Changing a minibinder against Maturase K

The target was Maturase K from Rotaria, possibly a single domain of it.

Target sequence: MNRNARKLELNMALRVLPIFNPLNDYHIYHINQSTSSILLHNLIEQSRKTTRFTIDTEDDYYTRRPALIQIEFIQCQSIVLLIEVHHLPQATSVIFWLIRSLVKIILNLSNCIYSWGNGENELNKFISCGLFSSKQLKQINNIDIQKLF

Starting binder: MRRLDDRKFYVVFKDDDGELRQRKATPEENAIARRLLELDGEPGYTYRIDGRQYLVISEEYADPEDFDDDDDDVNIQLDQ

Predicted structure:
Amino acid sequence: MNRNARKLELNMALRVLPIFNPLNDYHIYHINQSTSSILLHNLIEQSRKTTRFTIDTEDDYYTRRPALIQIEFIQCQSIVLLIEVHHLPQATSVIFWLIRSLVKIILNLSNCIYSWGNGENELNKFISCGLFSSKQLKQINNIDIQKLF
Amino acid sequence: MRRLDDRKFYVVFKDDDGELRQRKATPEENAIARRLLELDGEPGYTYRIDGRQYLVISEEYADPEDFDDDDDDVNIQLDQ
Repeated sequence: MNRNARKLELNMALRVLPIFNPLNDYHIYHINQSTSSILLHNLIEQSRKTTRFTIDTEDDYYTRRPALIQIEFIQCQSIVLLIEVHHLPQATSVIFWLIRSLVKIILNLSNCIYSWGNGENELNKFISCGLFSSKQLKQINNIDIQKLF
Repeated sequence: MRRLDDRKFYVVFKDDDGELRQRKATPEENAIARRLLELDGEPGYTYRIDGRQYLVISEEYADPEDFDDDDDDVNIQLDQ
């Protein structure tokens, strides 16, 4: 009853935020051990130009363990990163540190991180993947979209 | 005239306990890394010795402070 109407209301409210209609052009990138360094360098450059991001997480269907960090760049041409934490390269590889650098730029306290619920709590489940620290999570500027209604 | 980048390079590796560690790159490792960055824009390179992988990478990506022992990452003393 009220749940479907609330979801519609939330989706409409998101359209009034300074983000683009999801029907516009957008790009989805899987971030894992096979991700090219050229793509990561381009994503890093774009992340420095973007100040607003959304973050969501997903658990693995079978194991129920944290499996995916989803990040959207809120900009003219939307970019969605699907960070597959169980398929990250070794921490002794260049690609791992490029991914870590990208995430570090996104989570910088100068950026707004929008989430459905407490984004710090969502990301805290992923500390063991090595892309960010507890110290950095405590410093993110997280905006819980549910509290805006 | 000196055109070499003042950028510092470090070596990242896992010790016997599986913890990430870093050390300063040797002059030879620096020369290779700087050449690769100059030619290809690559921020680093890897090599293996006795099955252990070593990553030579610029401090821009693997800052010594990322290996502070106040973090749950790596327990390295950085007193340089």

All structures and binding effects here were computed rather than measured, so experiments might show otherwise.

Step 1. Val12Ile+Asp73Ser. The binder's Val12, on strand 1, only grazed the target's Ala91, Thr92 and Trp97, while its loop residue Asp73 formed a salt bridge with target Arg100. The variant was a far better predicted binder and became the best design so far. Ile12 packed against Trp97, perhaps thanks to its extra carbon, and Ser73 made no lasting contact. In a shifted pose, binder Leu78 also reached Trp97, and Asp63 replaced Asp66 in pairing with the target's Arg100 and Lys104.

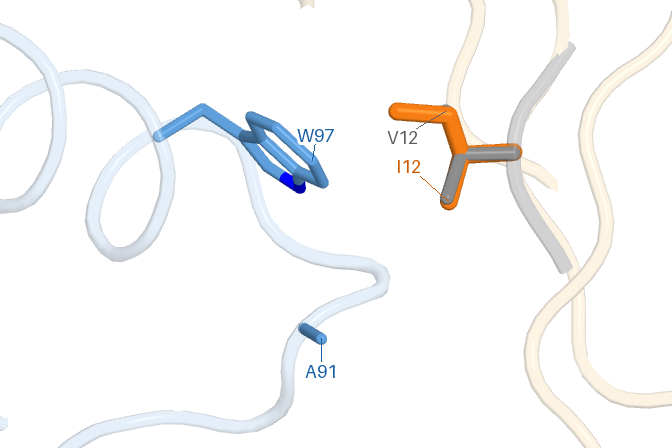
Val12Ile near Ala91 and Trp97, with the old side chain gray, the new one orange and target residues blue. Throughout, dashed lines are the polar contacts of just the one model drawn; the text goes by what most predictions agree on, which may be fewer bonds.

Step 2. Asp63Ala+Leu78Val. Both sat in loops: Asp63 held those salt bridges, and Leu78 lay against the target's Phe96, Trp97, Arg100 and Gly130, its backbone hydrogen-bonded to Arg100. The pair was predicted to weaken binding. The pose moved, Ala63 lost contact and Val78 merely brushed target Cys129. Binder Asp66 resumed the salt bridges, apparently without making up the loss.

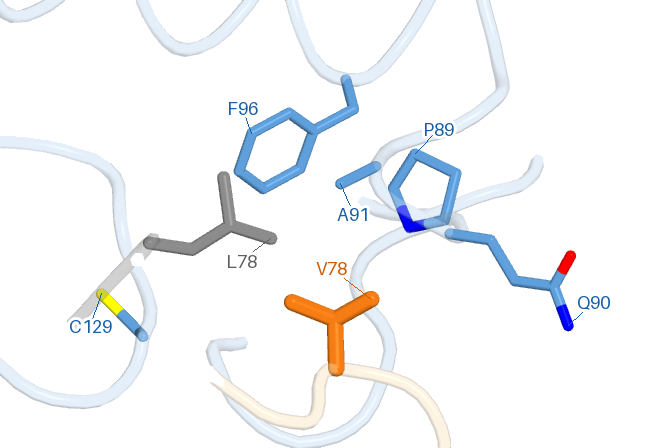
Leu78Val near Ala91, Phe96 and Cys129, with the old binder overlaid on the new pose.

Step 3. Leu20Gln+Glu42Asp. Leu20, on strand 2, rested on the target's Ala91, and loop residue Glu42 skimmed target Ser37. This was a far poorer predicted binder, with no reliable placement on the target. Making a hydrophobic contact polar may have been the larger cost.

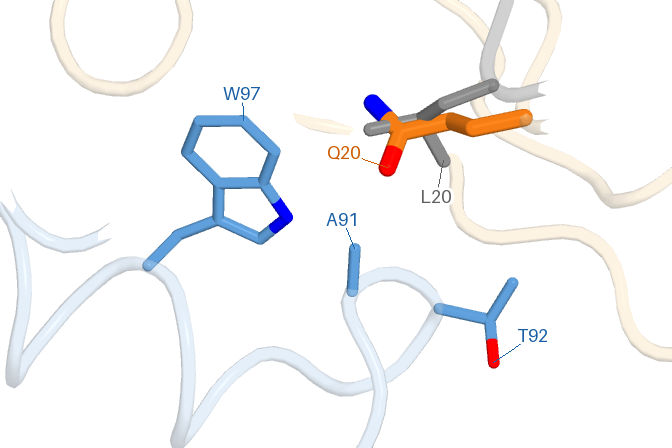
Leu20Gln near Ala91, Thr92 and Trp97.

Step 4. Phe13Arg+Asp79Glu. Phe13, on strand 1, hardly met the target's Thr92. Asp79, in the tail, packed on target Ile127 and shared a backbone hydrogen bond with Ser134. The changes were predicted to be very damaging. Neither new residue held a contact, and binder Leu78 left Phe96 and Trp97, suggesting a loosened tail.

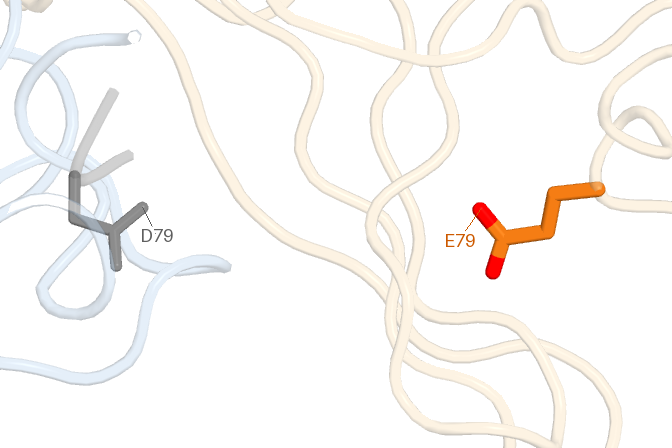
Asp79Glu, with the old binder overlaid on the new pose and no target residue close enough to draw.

Step 5. Ile76Phe+Asp79Arg. In the tail, Ile76 lightly touched the target's Trp97, and Asp79 met Ile127 and Ser134. The result was expected to be a weaker binder. Phe76 found target Ala91, but Arg79 only grazed Ser128. The pose shifted, costing binder Asp63 its salt bridges and Leu78 its contact with Phe96, which probably outweighed the gain.

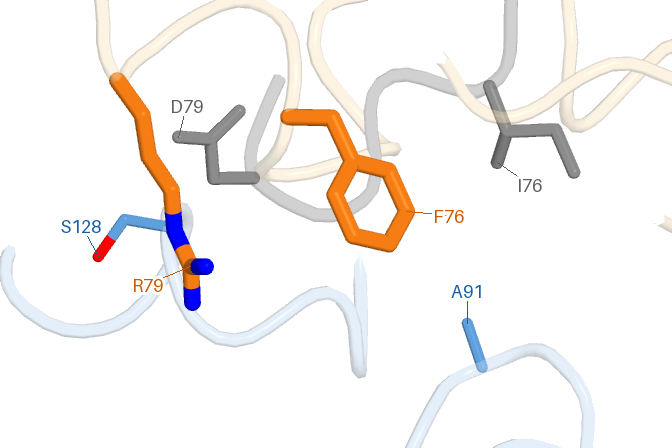
Ile76Phe+Asp79Arg near Ala91 and Ser128, with the old binder overlaid on the new pose.

Step 6. Leu20Ala+Leu78Phe. Leu20 covered the target's Ala91, and Leu78 occupied the site by Phe96 and Trp97. Together the changes were predicted to weaken binding greatly. Ala20 scarcely reached Ala91, and Phe78 kept Phe96 and Gly130 but lost Trp97 and Arg100. One side chain seemed too short, the other the wrong shape.

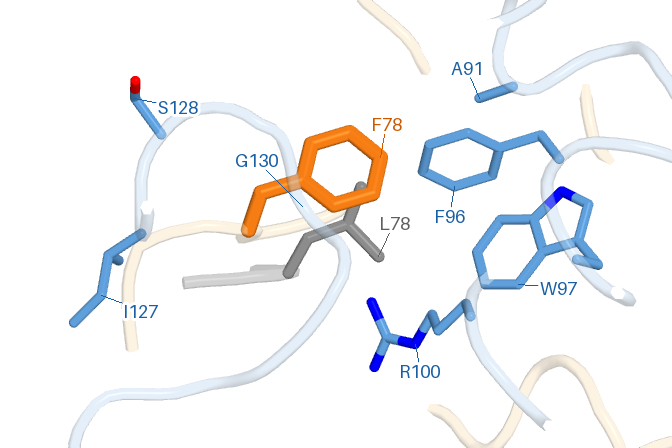
Leu78Phe near Phe96, Trp97, Arg100 and Gly130.

Step 7. Lys14Thr+Leu55Gln. Lys14, on strand 1, brushed the target's Thr92, while Leu55, on strand 4, lay across Thr92, Ser93, Val94 and Trp97. A much weaker binder was expected, and no convincing pose emerged. Burying a polar amide against Val94 and Trp97 was a plausible cause.

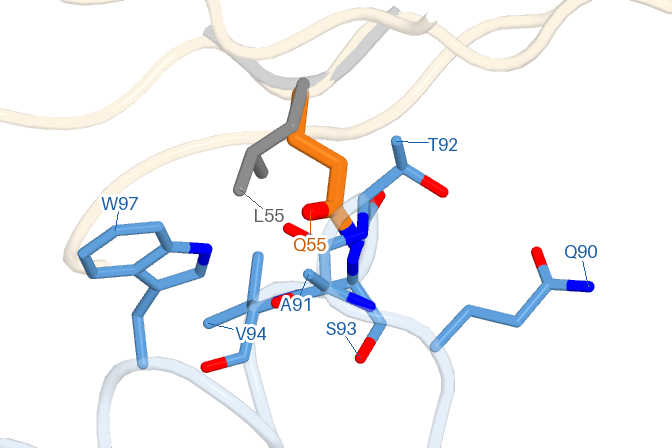
Leu55Gln near Thr92, Ser93, Val94 and Trp97, overlaid on the earlier pose.

Step 8. Tyr61Trp+Gln80Lys. Loop residue Tyr61 packed on the target's Leu98 and Ser101, and the terminal Gln80 skimmed target residues 133 to 135. This made a poorer predicted binder. Trp61 added target Ile44 and Lys80 stayed peripheral, but binder Asp63 lost its bridge to Arg100. The larger ring may have disturbed the loop.

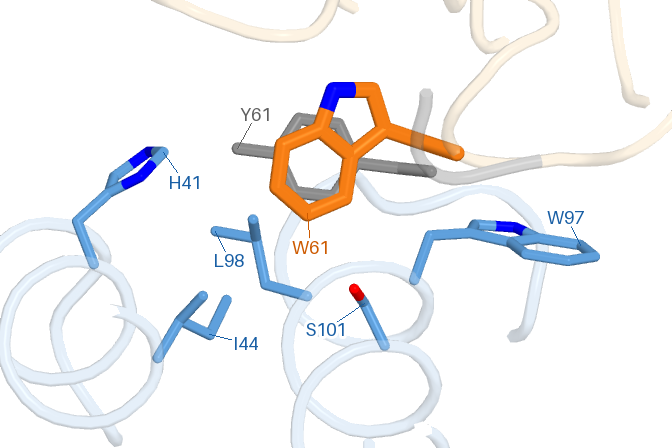
Tyr61Trp near Ile44, Leu98 and Ser101.

Step 9. Glu42Tyr+Leu55Arg. Glu42 sat at the edge by the target's Ser37, and Leu55 covered the stretch from Thr92 to Val94, plus Trp97. The prediction was for severe damage, with no trustworthy pose. A long, charged arginine probably suited that patch badly.

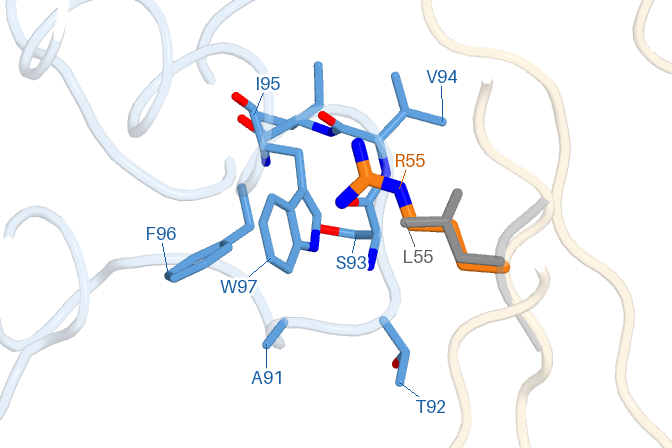
Leu55Arg near Thr92, Ser93, Val94 and Trp97, overlaid on the earlier pose.

Step 10. Thr46Asp+Leu55Ala. Thr46, on strand 3, just reached the target's Thr92, beside the patch under Leu55. The pair was predicted to strengthen binding and was carried forward as the best design so far. Asp46 packed on target Ser93 and Val94 and hydrogen-bonded to Val94's backbone. Ala55 gave up only Trp97, and binder Glu42 gained a hydrogen bond to target Ser37. Aspartate suits the exposed backbone amides at the start of a helix, and alanine may have made room for it, though neither change was tried alone.

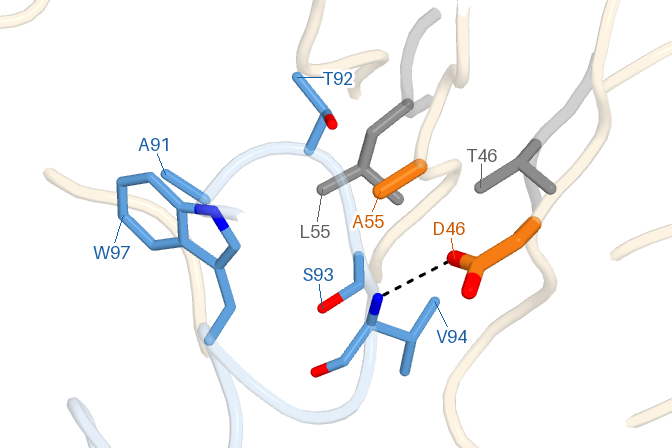
Thr46Asp+Leu55Ala near Thr92, Ser93, Val94 and Trp97.

Step 11. Tyr54Phe+Ala55Val. On strand 4, Tyr54 grazed the target's Thr92, and Ala55 met Thr92, Ser93 and Val94. The variant was expected to bind more weakly. Both positions kept their partners, but binder Tyr61 lost its hydrogen bond to target His41 and its packing on Ile44. The branched valine may have nudged the binder aside.

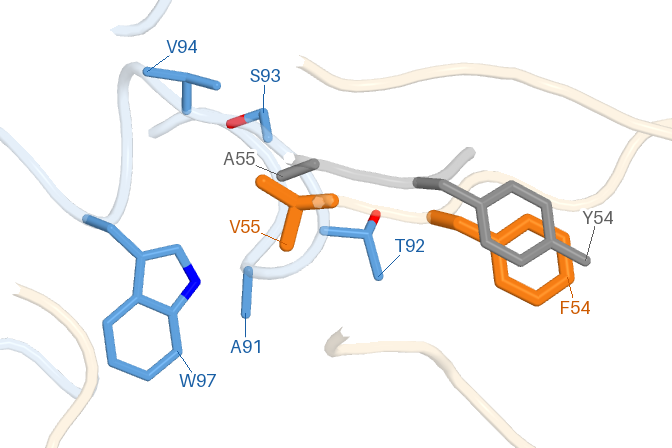
Tyr54Phe+Ala55Val near Thr92, Ser93 and Val94.

Step 12. Glu42Val+Gln53Glu. Glu42 hydrogen-bonded to the target's Ser37, while Gln53, on strand 4, packed on Thr92 and bonded to its backbone. The changes were predicted to be tolerated, without an advantage, and were not kept. Val42 brushed target Ser37 and Ile38, and Glu53 still hydrogen-bonded to Thr92. The Ser37 bond therefore looked dispensable.

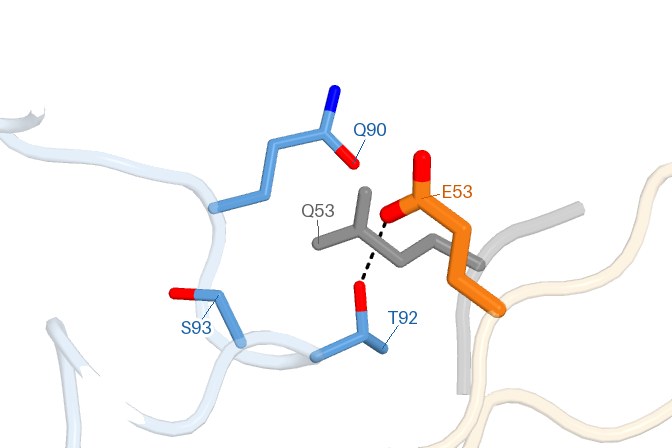
Gln53Glu near Gln90, Thr92 and Ser93.

Step 13. Asp46Ser+Leu78Phe. Asp46 held the target's Ser93 and Val94, and Leu78 sat among Phe96, Trp97, Arg100 and Gly130. A poorer predicted binder resulted. Ser46 made only faint contact and lost the hydrogen bond. Phe78 kept the packing and added target Ala91, but the tail's backbone bonds to Arg100 and Ser134 disappeared. Extra packing apparently could not replace those bonds.

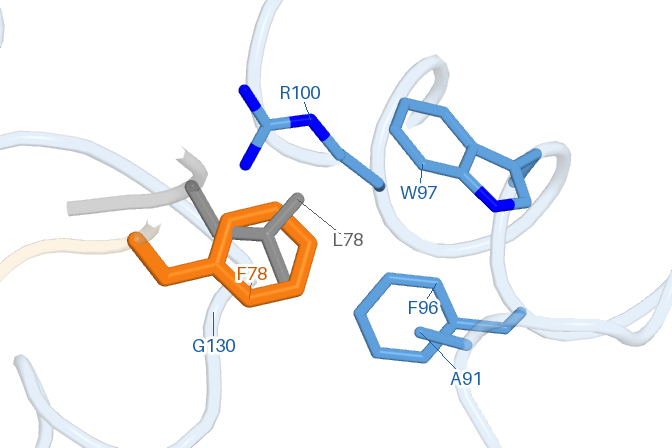
Leu78Phe near Ala91, Phe96, Trp97, Arg100 and Gly130.

Step 14. Ile57Met+Leu78Ile. Ile57, on strand 4, packed on the target's Val94 and Trp97, and Leu78 also touched Trp97, along with Phe96, Arg100 and Gly130. Binding was predicted to weaken sharply. Met57 added target Leu98, but Ile78 lost Trp97 and Arg100, as did binder Asp63. Branching close to the backbone probably fitted position 78 poorly, as with valine earlier.

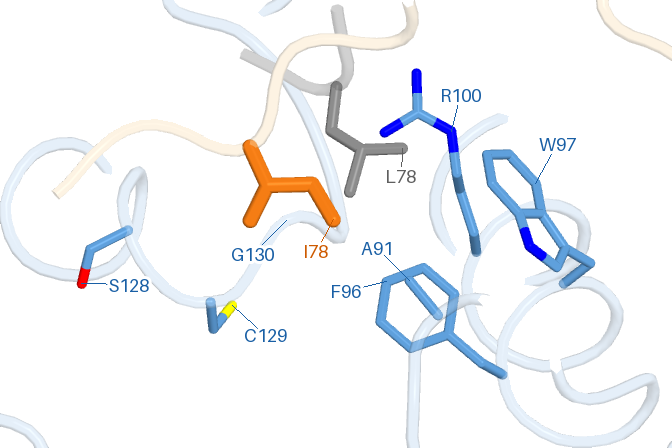
Leu78Ile near Phe96, Trp97, Arg100 and Gly130.

Step 15. Ala62Ile+Gln80Asn. Loop residue Ala62 hardly touched the target's Trp97, and Gln80 skimmed Ser133 and Lys135. This was expected to be a far weaker binder, and it could not be placed with confidence. Such light contacts did not explain the result, though isoleucine might have crowded the loop between binder Tyr61 and Asp63.

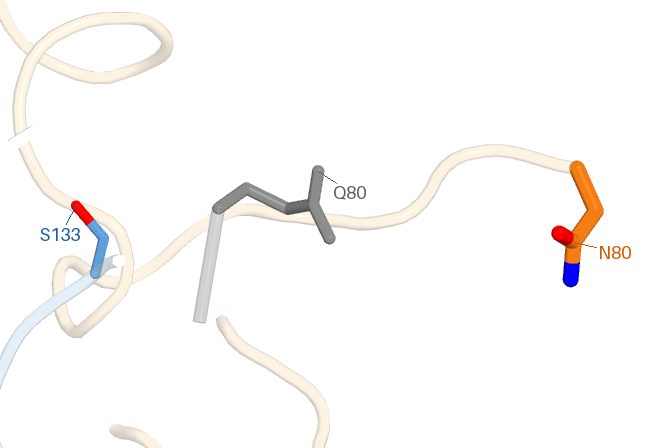
Gln80Asn near Ser133, overlaid on the earlier pose.

Step 16. Asp46Ile+Tyr61Arg. Asp46 bonded to the backbone of the target's Val94, while Tyr61 bonded to His41 and packed on Ile44, Leu98 and Ser101. The combination was predicted to be highly damaging and gave no dependable pose. Isoleucine's side chain cannot hydrogen-bond, and arginine brought charge to a largely hydrophobic site, so either could have been responsible.

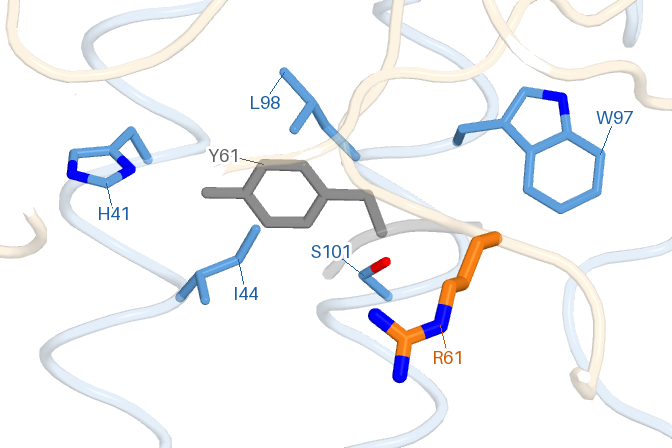
Tyr61Arg near His41, Ile44, Leu98 and Ser101, overlaid on the earlier pose.

Step 17. Ile32Arg+Glu42Leu. Ile32, on helix 1, had no regular contact with the target, and Glu42 bonded to target Ser37. Predicted binding stayed about level, and the best design so far stood. Arg32 also made no lasting contact, while Leu42 packed on target Ile38, perhaps an even trade for the hydrogen bond.

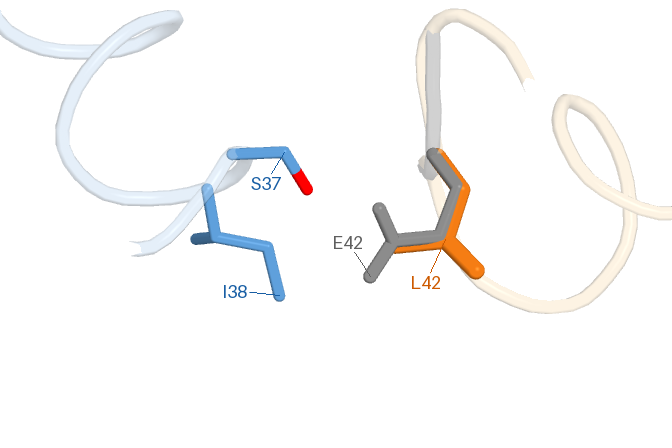
Glu42Leu near Ser37 and Ile38.

Step 18. Leu20Glu+Tyr54Arg. Leu20 rested on the target's Ala91, and Tyr54 lightly met Thr92. The outcome was a much poorer predicted binder with no credible pose. Like the earlier replacements of Leu20, this suggested that Ala91 needed a sizeable hydrophobic partner, although each came with a second change.

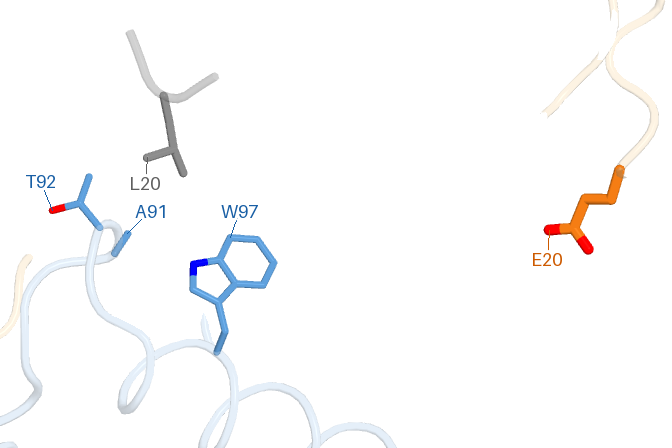
Leu20Glu near Ala91, Thr92 and Trp97, overlaid on the earlier pose.

Step 19. Asp46Thr+Asp79Pro. Asp46 packed on the target's Ser93 and Val94 and bonded to the latter's backbone, while Asp79 shared a backbone bond with Ser134. These changes were predicted to weaken binding substantially. Thr46 kept the hydrogen bond but not the packing. Pro79 lay on target Ser133 without the Ser134 bond, and binder Leu78 lost Gly130 and its bond to Arg100. Proline, rigid and lacking an amide hydrogen, probably distorted the tail.

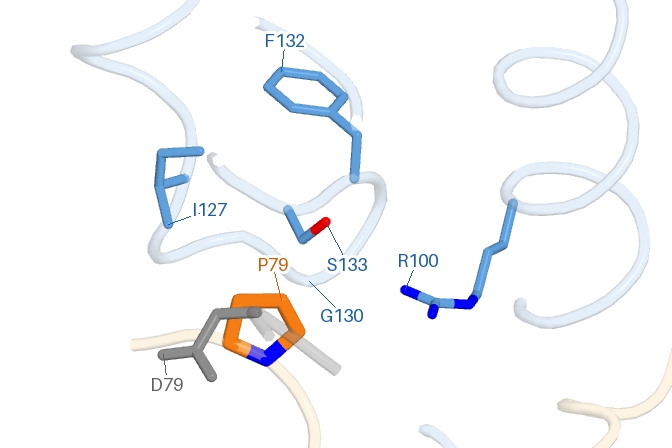
Asp79Pro near Arg100, Gly130 and Ser133.

The best design overall came from step 10 and carried Val12Ile+Thr46Asp+Leu55Ala+Asp73Ser. It was a far better predicted binder than the start, with a confidently modelled interface.

Final binder: MRRLDDRKFYVIFKDDDGELRQRKATPEENAIARRLLELDGEPGYDYRIDGRQYAVISEEYADPEDFDDDDDSVNIQLDQ

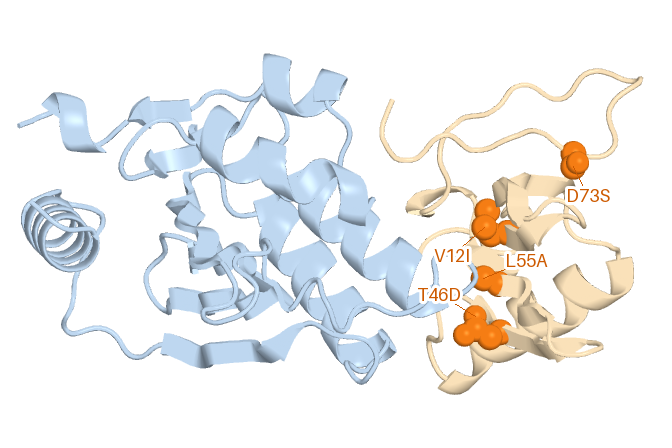
The final complex, with the target pale blue, the binder pale orange and side chains that differ from the start as orange spheres.

Because changes came in pairs, the lessons for single positions are inferences. The predictions favor hydrophobic cover for the target's Trp97 and its neighbors, supplied by binder Ile12, Ile57, Ile76 and Leu78, with Leu20 on target Ala91. At the target's Ser93 and Val94, they favor a short hydrogen-bond acceptor, Asp46, together with a small nonpolar Ala55, while binder Gln53 bonds to Thr92. They also favor Tyr61 against the target's His41, Ile44 and Leu98, an acidic residue at 63 facing Arg100 and Lys104, and a Leu78 and Asp79 tail that keeps its backbone bonds to Arg100 and Ser134.

Binder positions 32, 42 and 53 appeared to allow some variety. The predictions argue against long polar or charged side chains at 55, small or polar ones at 20, added bulk or positive charge at 61, and valine, isoleucine or phenylalanine at 78. Every variant that replaced Asp46 or Asp79 was also a poorer predicted binder.